# Changing a minibinder against a LysR family substrate-binding protein

The starting design was a 71-residue minibinder set against the substrate-binding protein of a LysR family transcriptional regulator from Coprococcus comes. Nothing was tested at the bench: all structures and effects on binding are model predictions.

Target sequence: MHLPALSAVPFILLSEDHDLGKISRKICDTAAFHPNIRCICTSSNTAFSLARRGMGIAFLPEIYARTTSFPDIHFFTPDHFHDTRDICAVYRKNIYHHAQFQALLALLREIVPAIYRAA

Starting binder: MIRYRVYAVDENGKKTFLGELESPKKALDVATYYDDNGRKEIKIFDKDTDEPIAEIFRDDKNRIHVDMFDD

Modelled complex:
């Protein structure tokens, strides 16, 4: 797992009062990953708009990937979350290198399922 | 069209008018170019009601908070 490739990547997190904000921080803690938090938002719509503007990677409800289609945005969902509240990573296309993408994939595919099973 | 007023607020609470916006979503463009040199925060108000609709500020760890009150 190449999580050091994400050390310089800015992240947009929801506040700690938001369920997804708590889950996002739990994902990072479980991975022993300390994200570069650039922005903190109180709503998912705001975080999406900032990610679309290139401010960083946001963790948002998976429904954004299903109901939103923008040519300049990449939605990445982990596998096997069809029956639960899932999250996706959202960010502007063509900003990040291949190694950064692979590290994000590893974070989502390996850590997110472990957290949901422990719940 | 409803217009919004944008102010920078310094450490002493003094407001400096930055301009008007057609929609609160354009305030997010301000957040992407936010300059914190000597500025405490940015506040956006509804021009007609004088209600606050958004606040952008940096915390002690230099993270940018973007609070949209109508969102």
């Amino acid at each position: 797992m190449h999580l050091p490739a994400l050390s310089a990547v800015p992240f947009i997190l929801l506040s700690e009062d938001h369920d997804l904000g708590k889950i996002s921080r739990k994902i990072c803690d479980t991975a022993a990953f300390h994200p570069n938090i650039r922005c903190i938002c109180t709503s998912s719509n705001t975080a999406f708009s900032l990610a679309r503007r290139g401010m960083g990677i946001a963790f948002l409800p998976e429904i954004y990937a299903r109901t939103t289609s923008f040519p300049d945005i990449h939605f990445f969902t982990p596998d096997h979350f069809h029956d639960t509240r899932d999250i996706c990573a959202v960010y502007r296309k063509n900003i990040y290198h291949h190694a950064q993408f692979q590290a994000l994939l590893a974070l989502l595919r390996e850590i997110v399922p472990a957290i949901y099973r422990a719940a | 069209m409803i217009r919004y007023r944008v102010y920078a607020v310094d450490e002493n609470g003094k407001k400096t008018f930055l301009g008007e916006l057609e929609s609160p979503k354009k305030a997010l463009d301000v957040a992407t170019y936010y300059d914190d040199n000597g500025r405490k925060e940015i506040k956006i108000f509804d021009k007609d009601t004088d209600e606050p609709i958004a606040e952008i500020f940096r915390d002690d760890k230099n993270r940018i908070h973007v609070d949209m009150f109508d969102d």

The binder's fifth strand lay alongside a target strand, with backbone hydrogen bonds from binder Ile64 to target Arg38 and Ile40, and from binder Val66 to Ile40. Around this pairing, binder Arg63 and His65 flanked target Ile40, Ile64 met target Cys39, and Val66 rested against target Thr46 and Leu50.

The binder's first helix gathered Lys25, Leu28, Asp29 and Thr32 around Arg53 on a target helix, with Asp29 forming a salt bridge. Near the binder's end, Met68 touched target Thr46, and Asp71 hydrogen-bonded to target Ser43 and Thr46.

## Step 1

Adding L28I, I64F and D67H to the binder was predicted to weaken binding. Leu28 had leaned on target Ser49 and Arg53, Ile64 had met Cys39, and Asp67 had only grazed Thr42. The variant could not be placed reliably, so no new contacts explained the loss. The starting design remained the current lead.

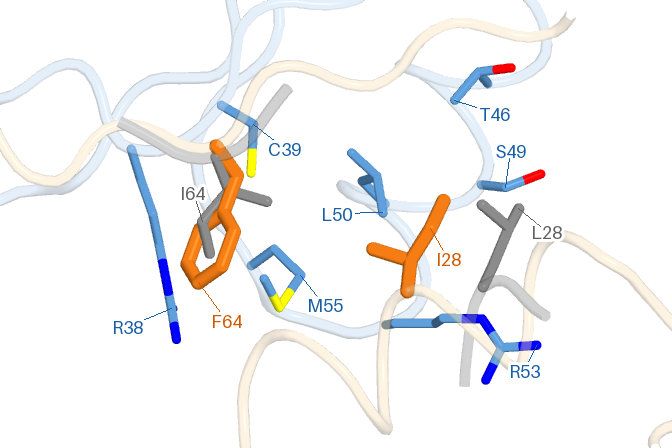
I64F and L28I near target Cys39, Ser49 and Arg53, with old side chains gray, new ones orange and target residues blue. Only one of the repeated predictions is pictured each time, with dashes for its possible hydrogen bonds; the text goes by what most predictions agree on, which may be fewer bonds.

## Step 2

The affinity prediction for K25E, H65T and D71L was a decline from the current lead. No dependable complex emerged. Leucine cannot reproduce Asp71's side-chain hydrogen bonds to target Ser43 and Thr46, a plausible cost, although the residues facing target Arg53 and Ile40 changed too.

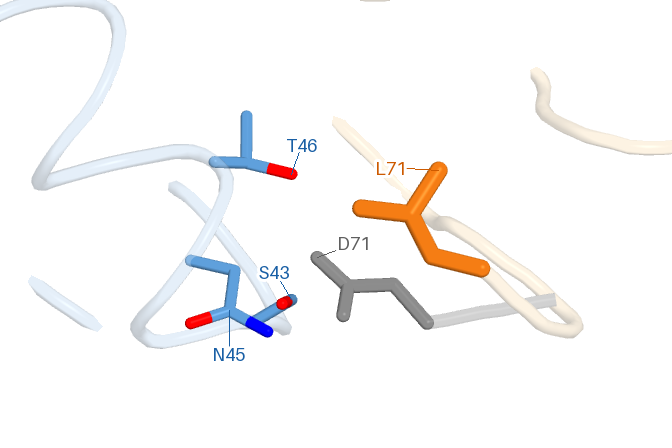
D71L beside target Ser43, Asn45 and Thr46.

## Step 3

For V66E with D71Q, the modelled binding outlook was likely negative. The binder's placement became uncertain. Val66 had sat against target Thr46 and Leu50, where a charged glutamate would probably be poorly solvated, and glutamine may also have disturbed the hydrogen bonds of Asp71.

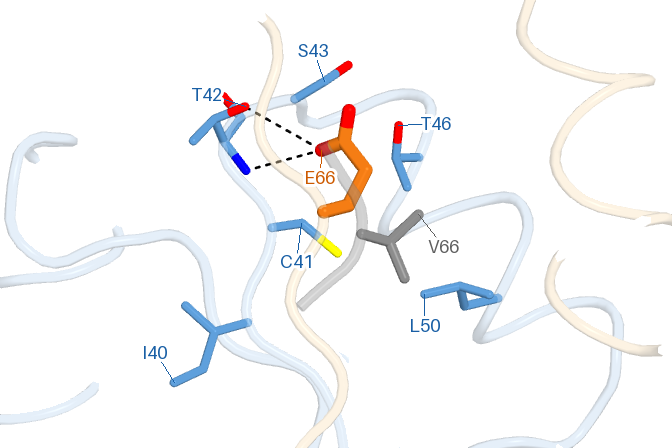
V66E among target Ile40, Thr46 and Leu50.

## Step 4

Adding L28M, V66F and D67K was expected to leave binding about the same. Phe66 kept valine's contacts, reached target Cys39 and Cys41, and added a backbone bond to Thr42, which binder Lys67 and Met68 also engaged. However, Met28 lacked leucine's contact with target Ser49, and target Thr46 lost its contact with Met68 and a hydrogen bond from Asp71. Gains and losses may have cancelled, and the changes were not kept.

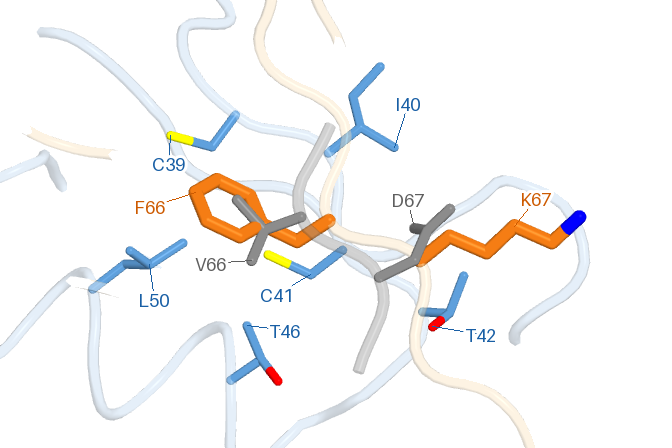
V66F and D67K with target Cys39, Cys41, Thr42 and Thr46.

## Step 5

Computed affinity with K25V and V66L fell below that of the current lead. Lys25 had made a backbone hydrogen bond to target Arg53, and Val66 had paired with target Ile40. Without a trustworthy arrangement, the cause stayed unclear. Size alone at position 66 seemed unlikely, since phenylalanine had been accommodated.

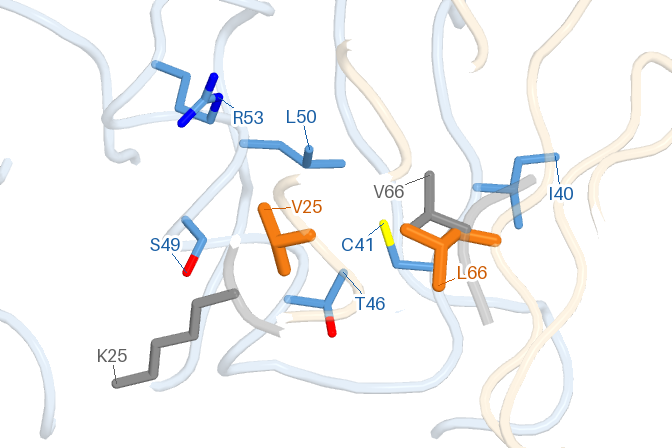
V66L and K25V near target Ile40, Leu50 and Arg53.

## Step 6

The predicted outlook for I64L with D67E was likely neutral. Leu64 preserved the backbone bonds to target Arg38 and Ile40 and the contact with Cys39, as a similar aliphatic residue might. Glu67 met target Thr42 more fully than aspartate had, without evident benefit. The current lead stood.

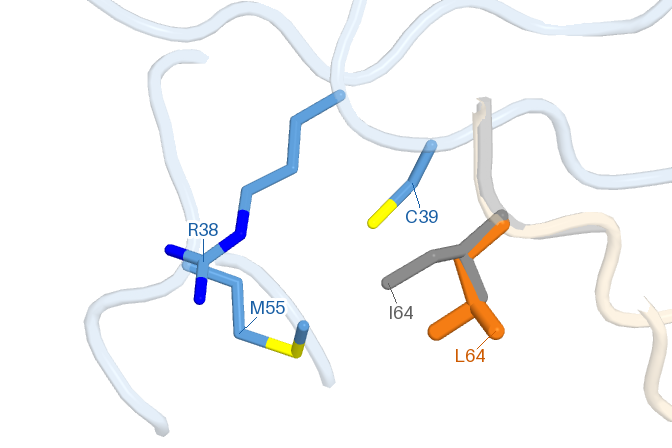
I64L beside target Arg38, Cys39 and Met55.

## Step 7

Introducing L28I and R63Q was predicted to loosen binding. Leu28 had contacted target Ser49 and Arg53, and Arg63 had lain across target Ile37 and Ile40, but their replacements could not be located with confidence. Isoleucine branches close to the backbone and suits helices less well than leucine, which may have contributed.

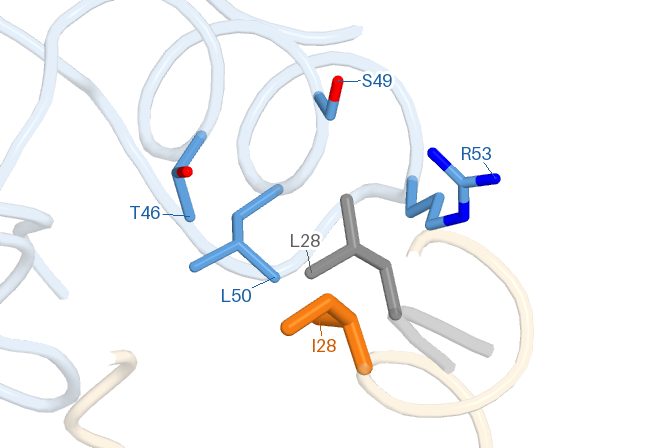
L28I laid onto the earlier design's pose, near target Ser49, Leu50 and Arg53.

## Step 8

The affinity estimate for K25R, L28W and R63M showed a decline from the current lead. The model settled on no clear binding mode. Tryptophan may have been too bulky for Leu28's place against target Ser49 and Arg53, but its effect could not be separated from the others.

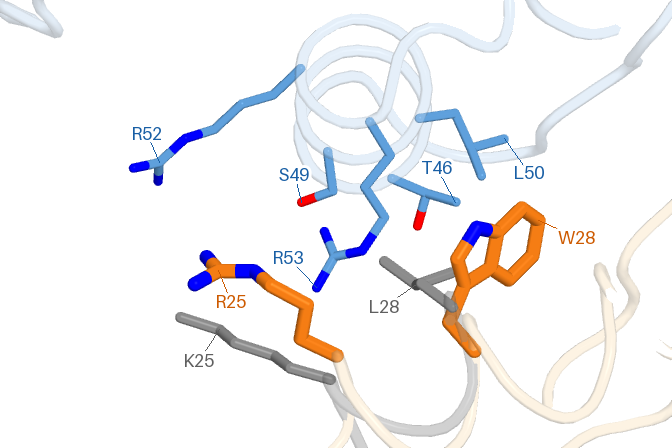
L28W and K25R overlaid on the earlier design's pose, with target Ser49, Arg52 and Arg53.

## Step 9

With D29Y, R63E and M68R, the computed outlook was likely negative. These changes removed the charge that paired with target Arg53, reversed the charge beside target Ile37 and Ile40, and introduced one beside Thr46. The resulting geometry was too uncertain to show which mattered.

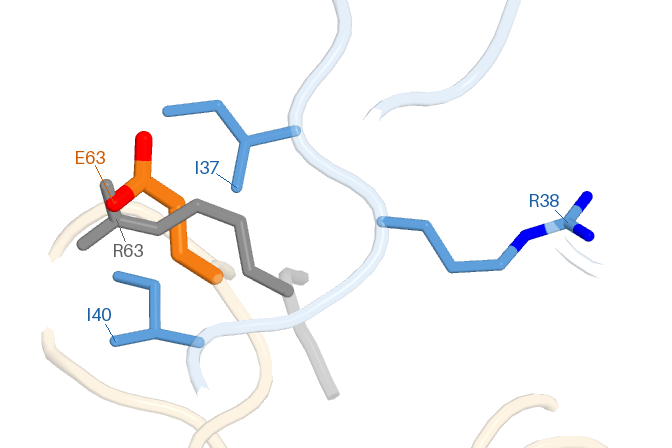
R63E beside target Ile37, Arg38 and Ile40.

## Step 10

Adding I64T, H65E and D71N was predicted to make binding far weaker. No reliable placement remained. Ile64 and His65 had covered target Cys39 and Ile40, so more polar replacements plausibly undermined the nonpolar contact around the paired strands. Asparagine also removed the charge facing target Ser43 and Thr46.

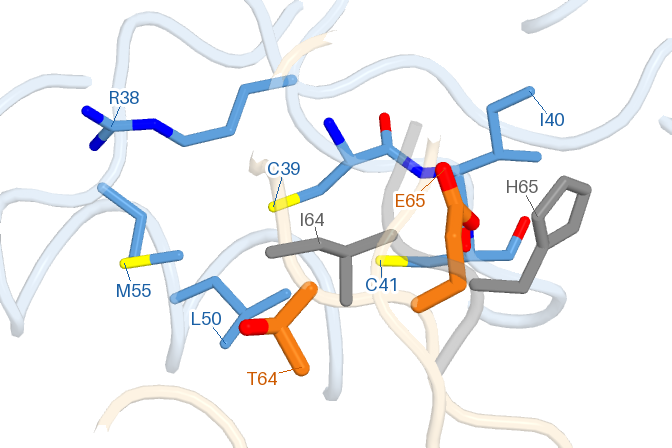
I64T and H65E laid onto the earlier design's pose, along target Arg38, Cys39 and Ile40.

## Step 11

Predicted affinity for R63K with H65W dropped relative to the current lead. Both original side chains had touched target Ile40. A shorter basic residue and a larger ring may have fitted around it less well, though there was no convincing complex to confirm this.

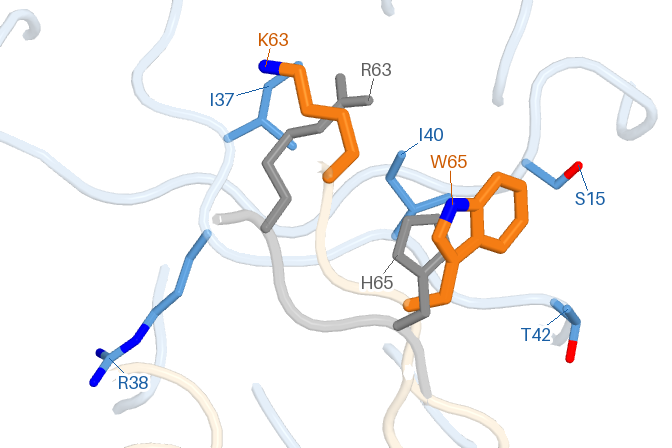
H65W and R63K near target Ile37, Ile40 and Thr42.

## Step 12

For L28R, D29N and V66I, the modelled outlook was likely neutral. Ile66 added contacts with target Cys39 and Cys41, and both it and binder Met68 gained backbone bonds to Thr42. Arg28 faced target Asn45 and Thr46 instead of Ser49 and Arg53.

Target Arg53 still touched Asn29 but lost the salt bridge and its bond from Lys25, while target Thr46 lost Met68 and a bond from Asp71. Fuller strand pairing may have offset these losses. The changes were set aside.

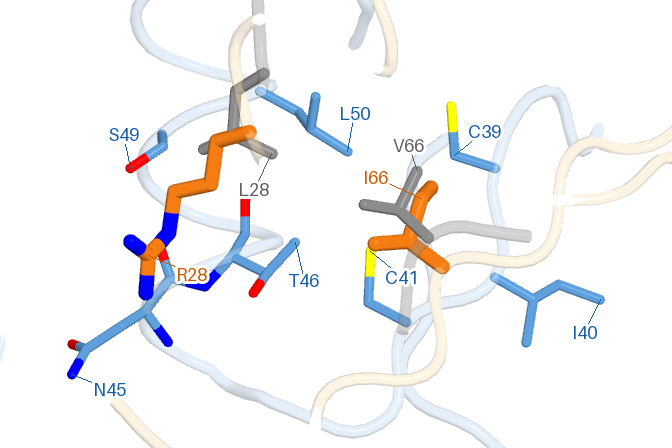
V66I and L28R with target Cys39, Cys41, Asn45 and Thr46.

## Step 13

Adding R63V and D67Y was expected to make little difference to binding. Val63 kept target Ile40 and exchanged Ile37 for Cys39, while Tyr67 settled against Thr42. Binder Val66 gained a backbone bond to Thr42 but left target Leu50. The trade appeared even, and the starting design stayed the current lead.

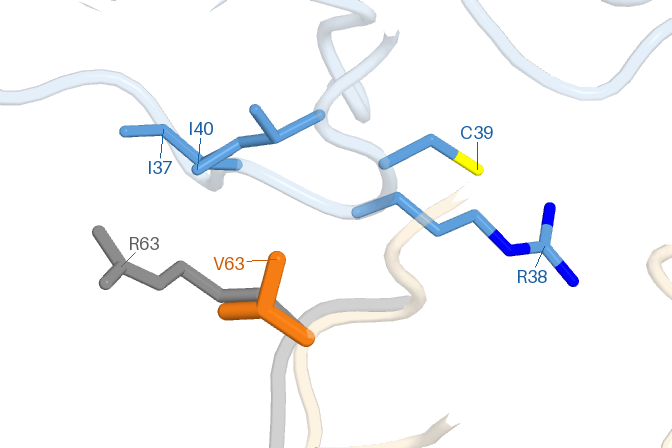
R63V beside target Ile37, Cys39 and Ile40.

## Step 14

The affinity prediction for K25R with D67N was an improvement over the current lead. Arg25 kept the backbone bond to target Arg53 and added a hydrogen bond to Ser49, whose hydroxyl suits arginine's long, hydrogen-donating side chain. Asn67 only brushed the target strand, much as aspartate had. The new bond was a plausible explanation, although neither change was tested alone. Both were carried forward.

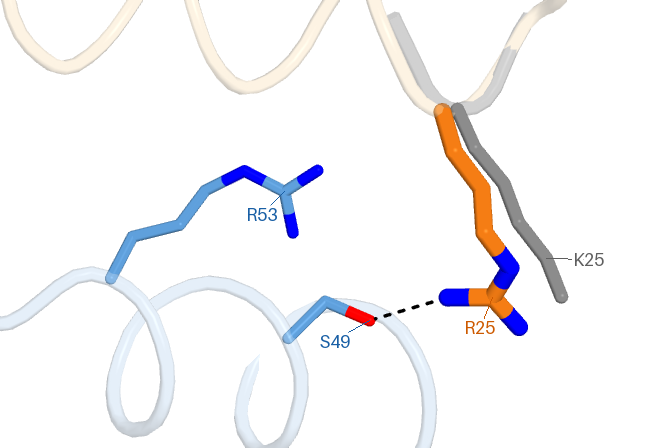
K25R with target Ser49 and Arg53.

## Step 15

The computed outlook for D29Y, T32M and R63A was likely negative. Tyr29 touched target Arg53 without a salt bridge, Met32 left Arg53 for Cys39 and Leu50 while keeping Met55, and Ala63 retained only target Ile37. Binder Arg25 lost its bond to Arg53, and Leu28 parted from Ser49 and Arg53. New backbone bonds to target Thr42 apparently did not compensate, and the changes were dropped.

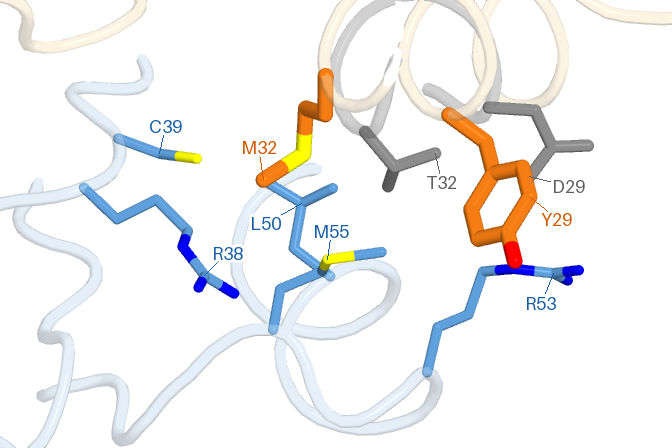
T32M and D29Y near target Cys39, Leu50, Arg53 and Met55, with the old binder laid onto the new pose.

## Step 16

Adding T32M, D35M and R63A was predicted to make binding far tighter. Met32 contacted target Leu50 and Arg53, where threonine had met Arg53 and Met55, and its flexible nonpolar chain plausibly suited the leucine. Ala63 kept both target Ile37 and Ile40, and binder Asp36 gained a salt bridge to target Arg38. Arg25 and Leu28 lost the same contacts as in step 15, but here the Asp29 salt bridge survived.

Met35 made no lasting contact with the target, so any contribution from it was presumably indirect. All three changes entered the current lead.

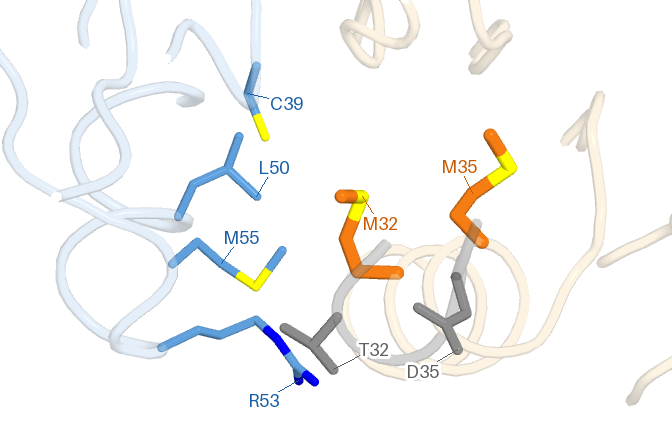
T32M and D35M with target Cys39, Leu50, Arg53 and Met55.

## Step 17

Modelled affinity with A63V, I64V and H65L declined from the current lead. Val63 exchanged target Ile37 for Cys39, Val64 kept the backbone pairing, and Leu65 still touched target Ile40. Binder Val66 gained a bond to target Thr42 and lost Leu50. Similar shifts had been neutral in step 13, so the contacts did not explain the decline.

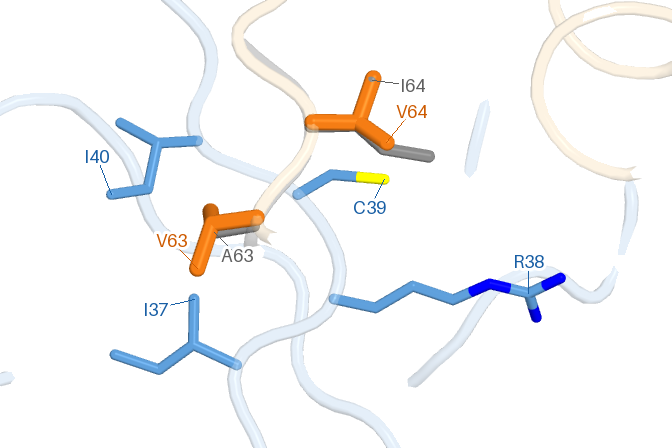
A63V and I64V along target Ile37, Arg38, Cys39 and Ile40.

## Step 18

For I64T with V66L, the predicted outlook was strongly negative. Both positions had paired with target Ile40 through their backbones, and the variant had no well-defined position on the target. I64T had also featured in the large decline of step 10, suggesting that a small polar residue suited this site poorly. V66L had accompanied a loss as well, however, and neither was kept.

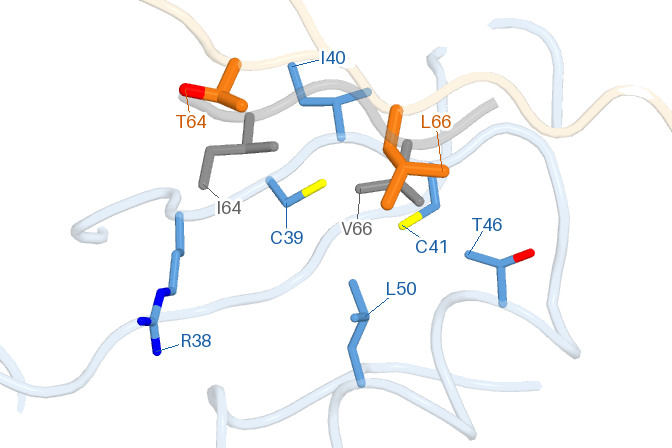
V66L and I64T near target Cys39, Ile40, Thr46 and Leu50.

## Step 19

Adding D29Y, A63E and D70N was predicted to tighten binding. Tyr29 traded the salt bridge for contact with target Leu50 and Arg53, both reasonable partners for an aromatic ring. Glu63 kept target Ile40 but not Ile37, and position 70 remained without a stable contact. Binder Arg25 engaged target Ser49, and Met32 moved from Leu50 to Cys39, while Ile64 lost its bond to target Arg38 and Val66 left Leu50.

Tyrosine may have taken over covering Leu50, which it had not reached in step 15, though its effect was not isolated. All three changes were kept.

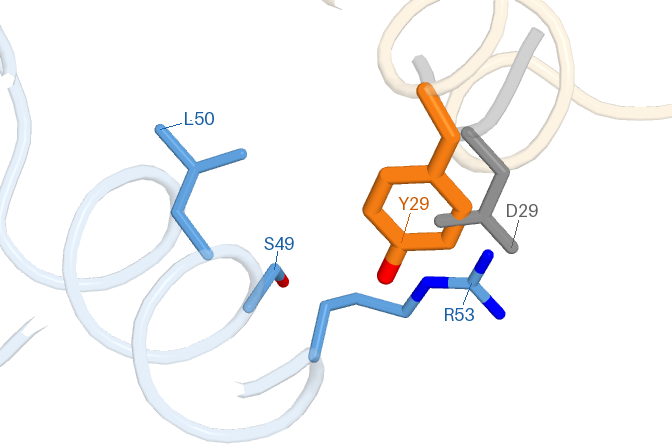
D29Y beside target Ser49, Leu50 and Arg53.

## The final design

The step 19 design was the best overall, with predicted binding far better than at the start. It carried K25R, D29Y, T32M, D35M, R63E, D67N and D70N, and its interface was modelled with confidence.

Final binder: MIRYRVYAVDENGKKTFLGELESPRKALYVAMYYMDNGRKEIKIFDKDTDEPIAEIFRDDKNEIHVNMFND

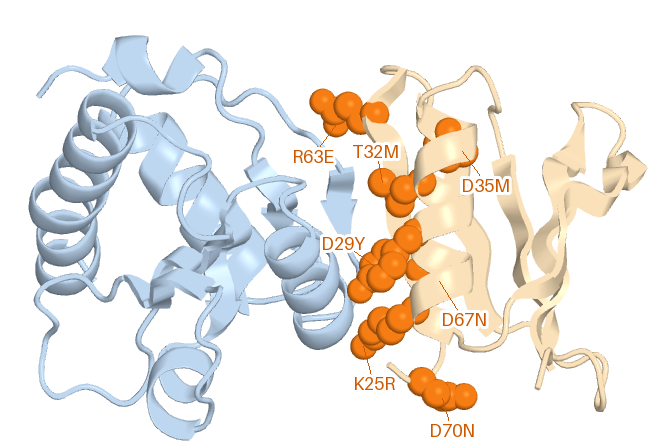
The whole final complex, with the target pale blue, the binder pale orange and side chains that differ from the start as orange spheres.

## What this target wants from a binder

The predictions favored a binder strand paired with the target strand around Ile40. In the final complex, binder Ile64 and Val66 made backbone bonds to Ile40, Val66 made another to target Thr42, and both side chains covered target Cys39. These positions favored nonpolar residues, with leucine tolerated at 64 and isoleucine or phenylalanine at 66. Binder His65 lay against target Ile40, Asn67 hydrogen-bonded to Thr42, and Met68 touched Thr46, while Asp71 supplied hydrogen bonds around target Ser43, Asn45 and Thr46. Binder positions 63 and 67 accepted varied side chains.

On the binder helix, the favored combination was a hydrophobic centre between polar anchors. Leu28, Tyr29 and Met32 together covered target Leu50, Arg53, Cys39 and Met55, while Arg25 hydrogen-bonded to target Ser49 and Asp36 paired with target Arg38. Met35 accompanied the largest gain without a steady contact of its own.

The predictions disfavored designs with threonine at binder position 64 most strongly. They also disfavored those with phenylalanine or valine there, glutamate or leucine at 66, isoleucine or tryptophan at 28, or any tested replacement of His65 or Asp71. Because changes always came in groups, these warnings apply to combinations. Arg25, Tyr29 and Met32 each appeared in a losing design too, so the predictions favored them only with suitable partners elsewhere in the binder.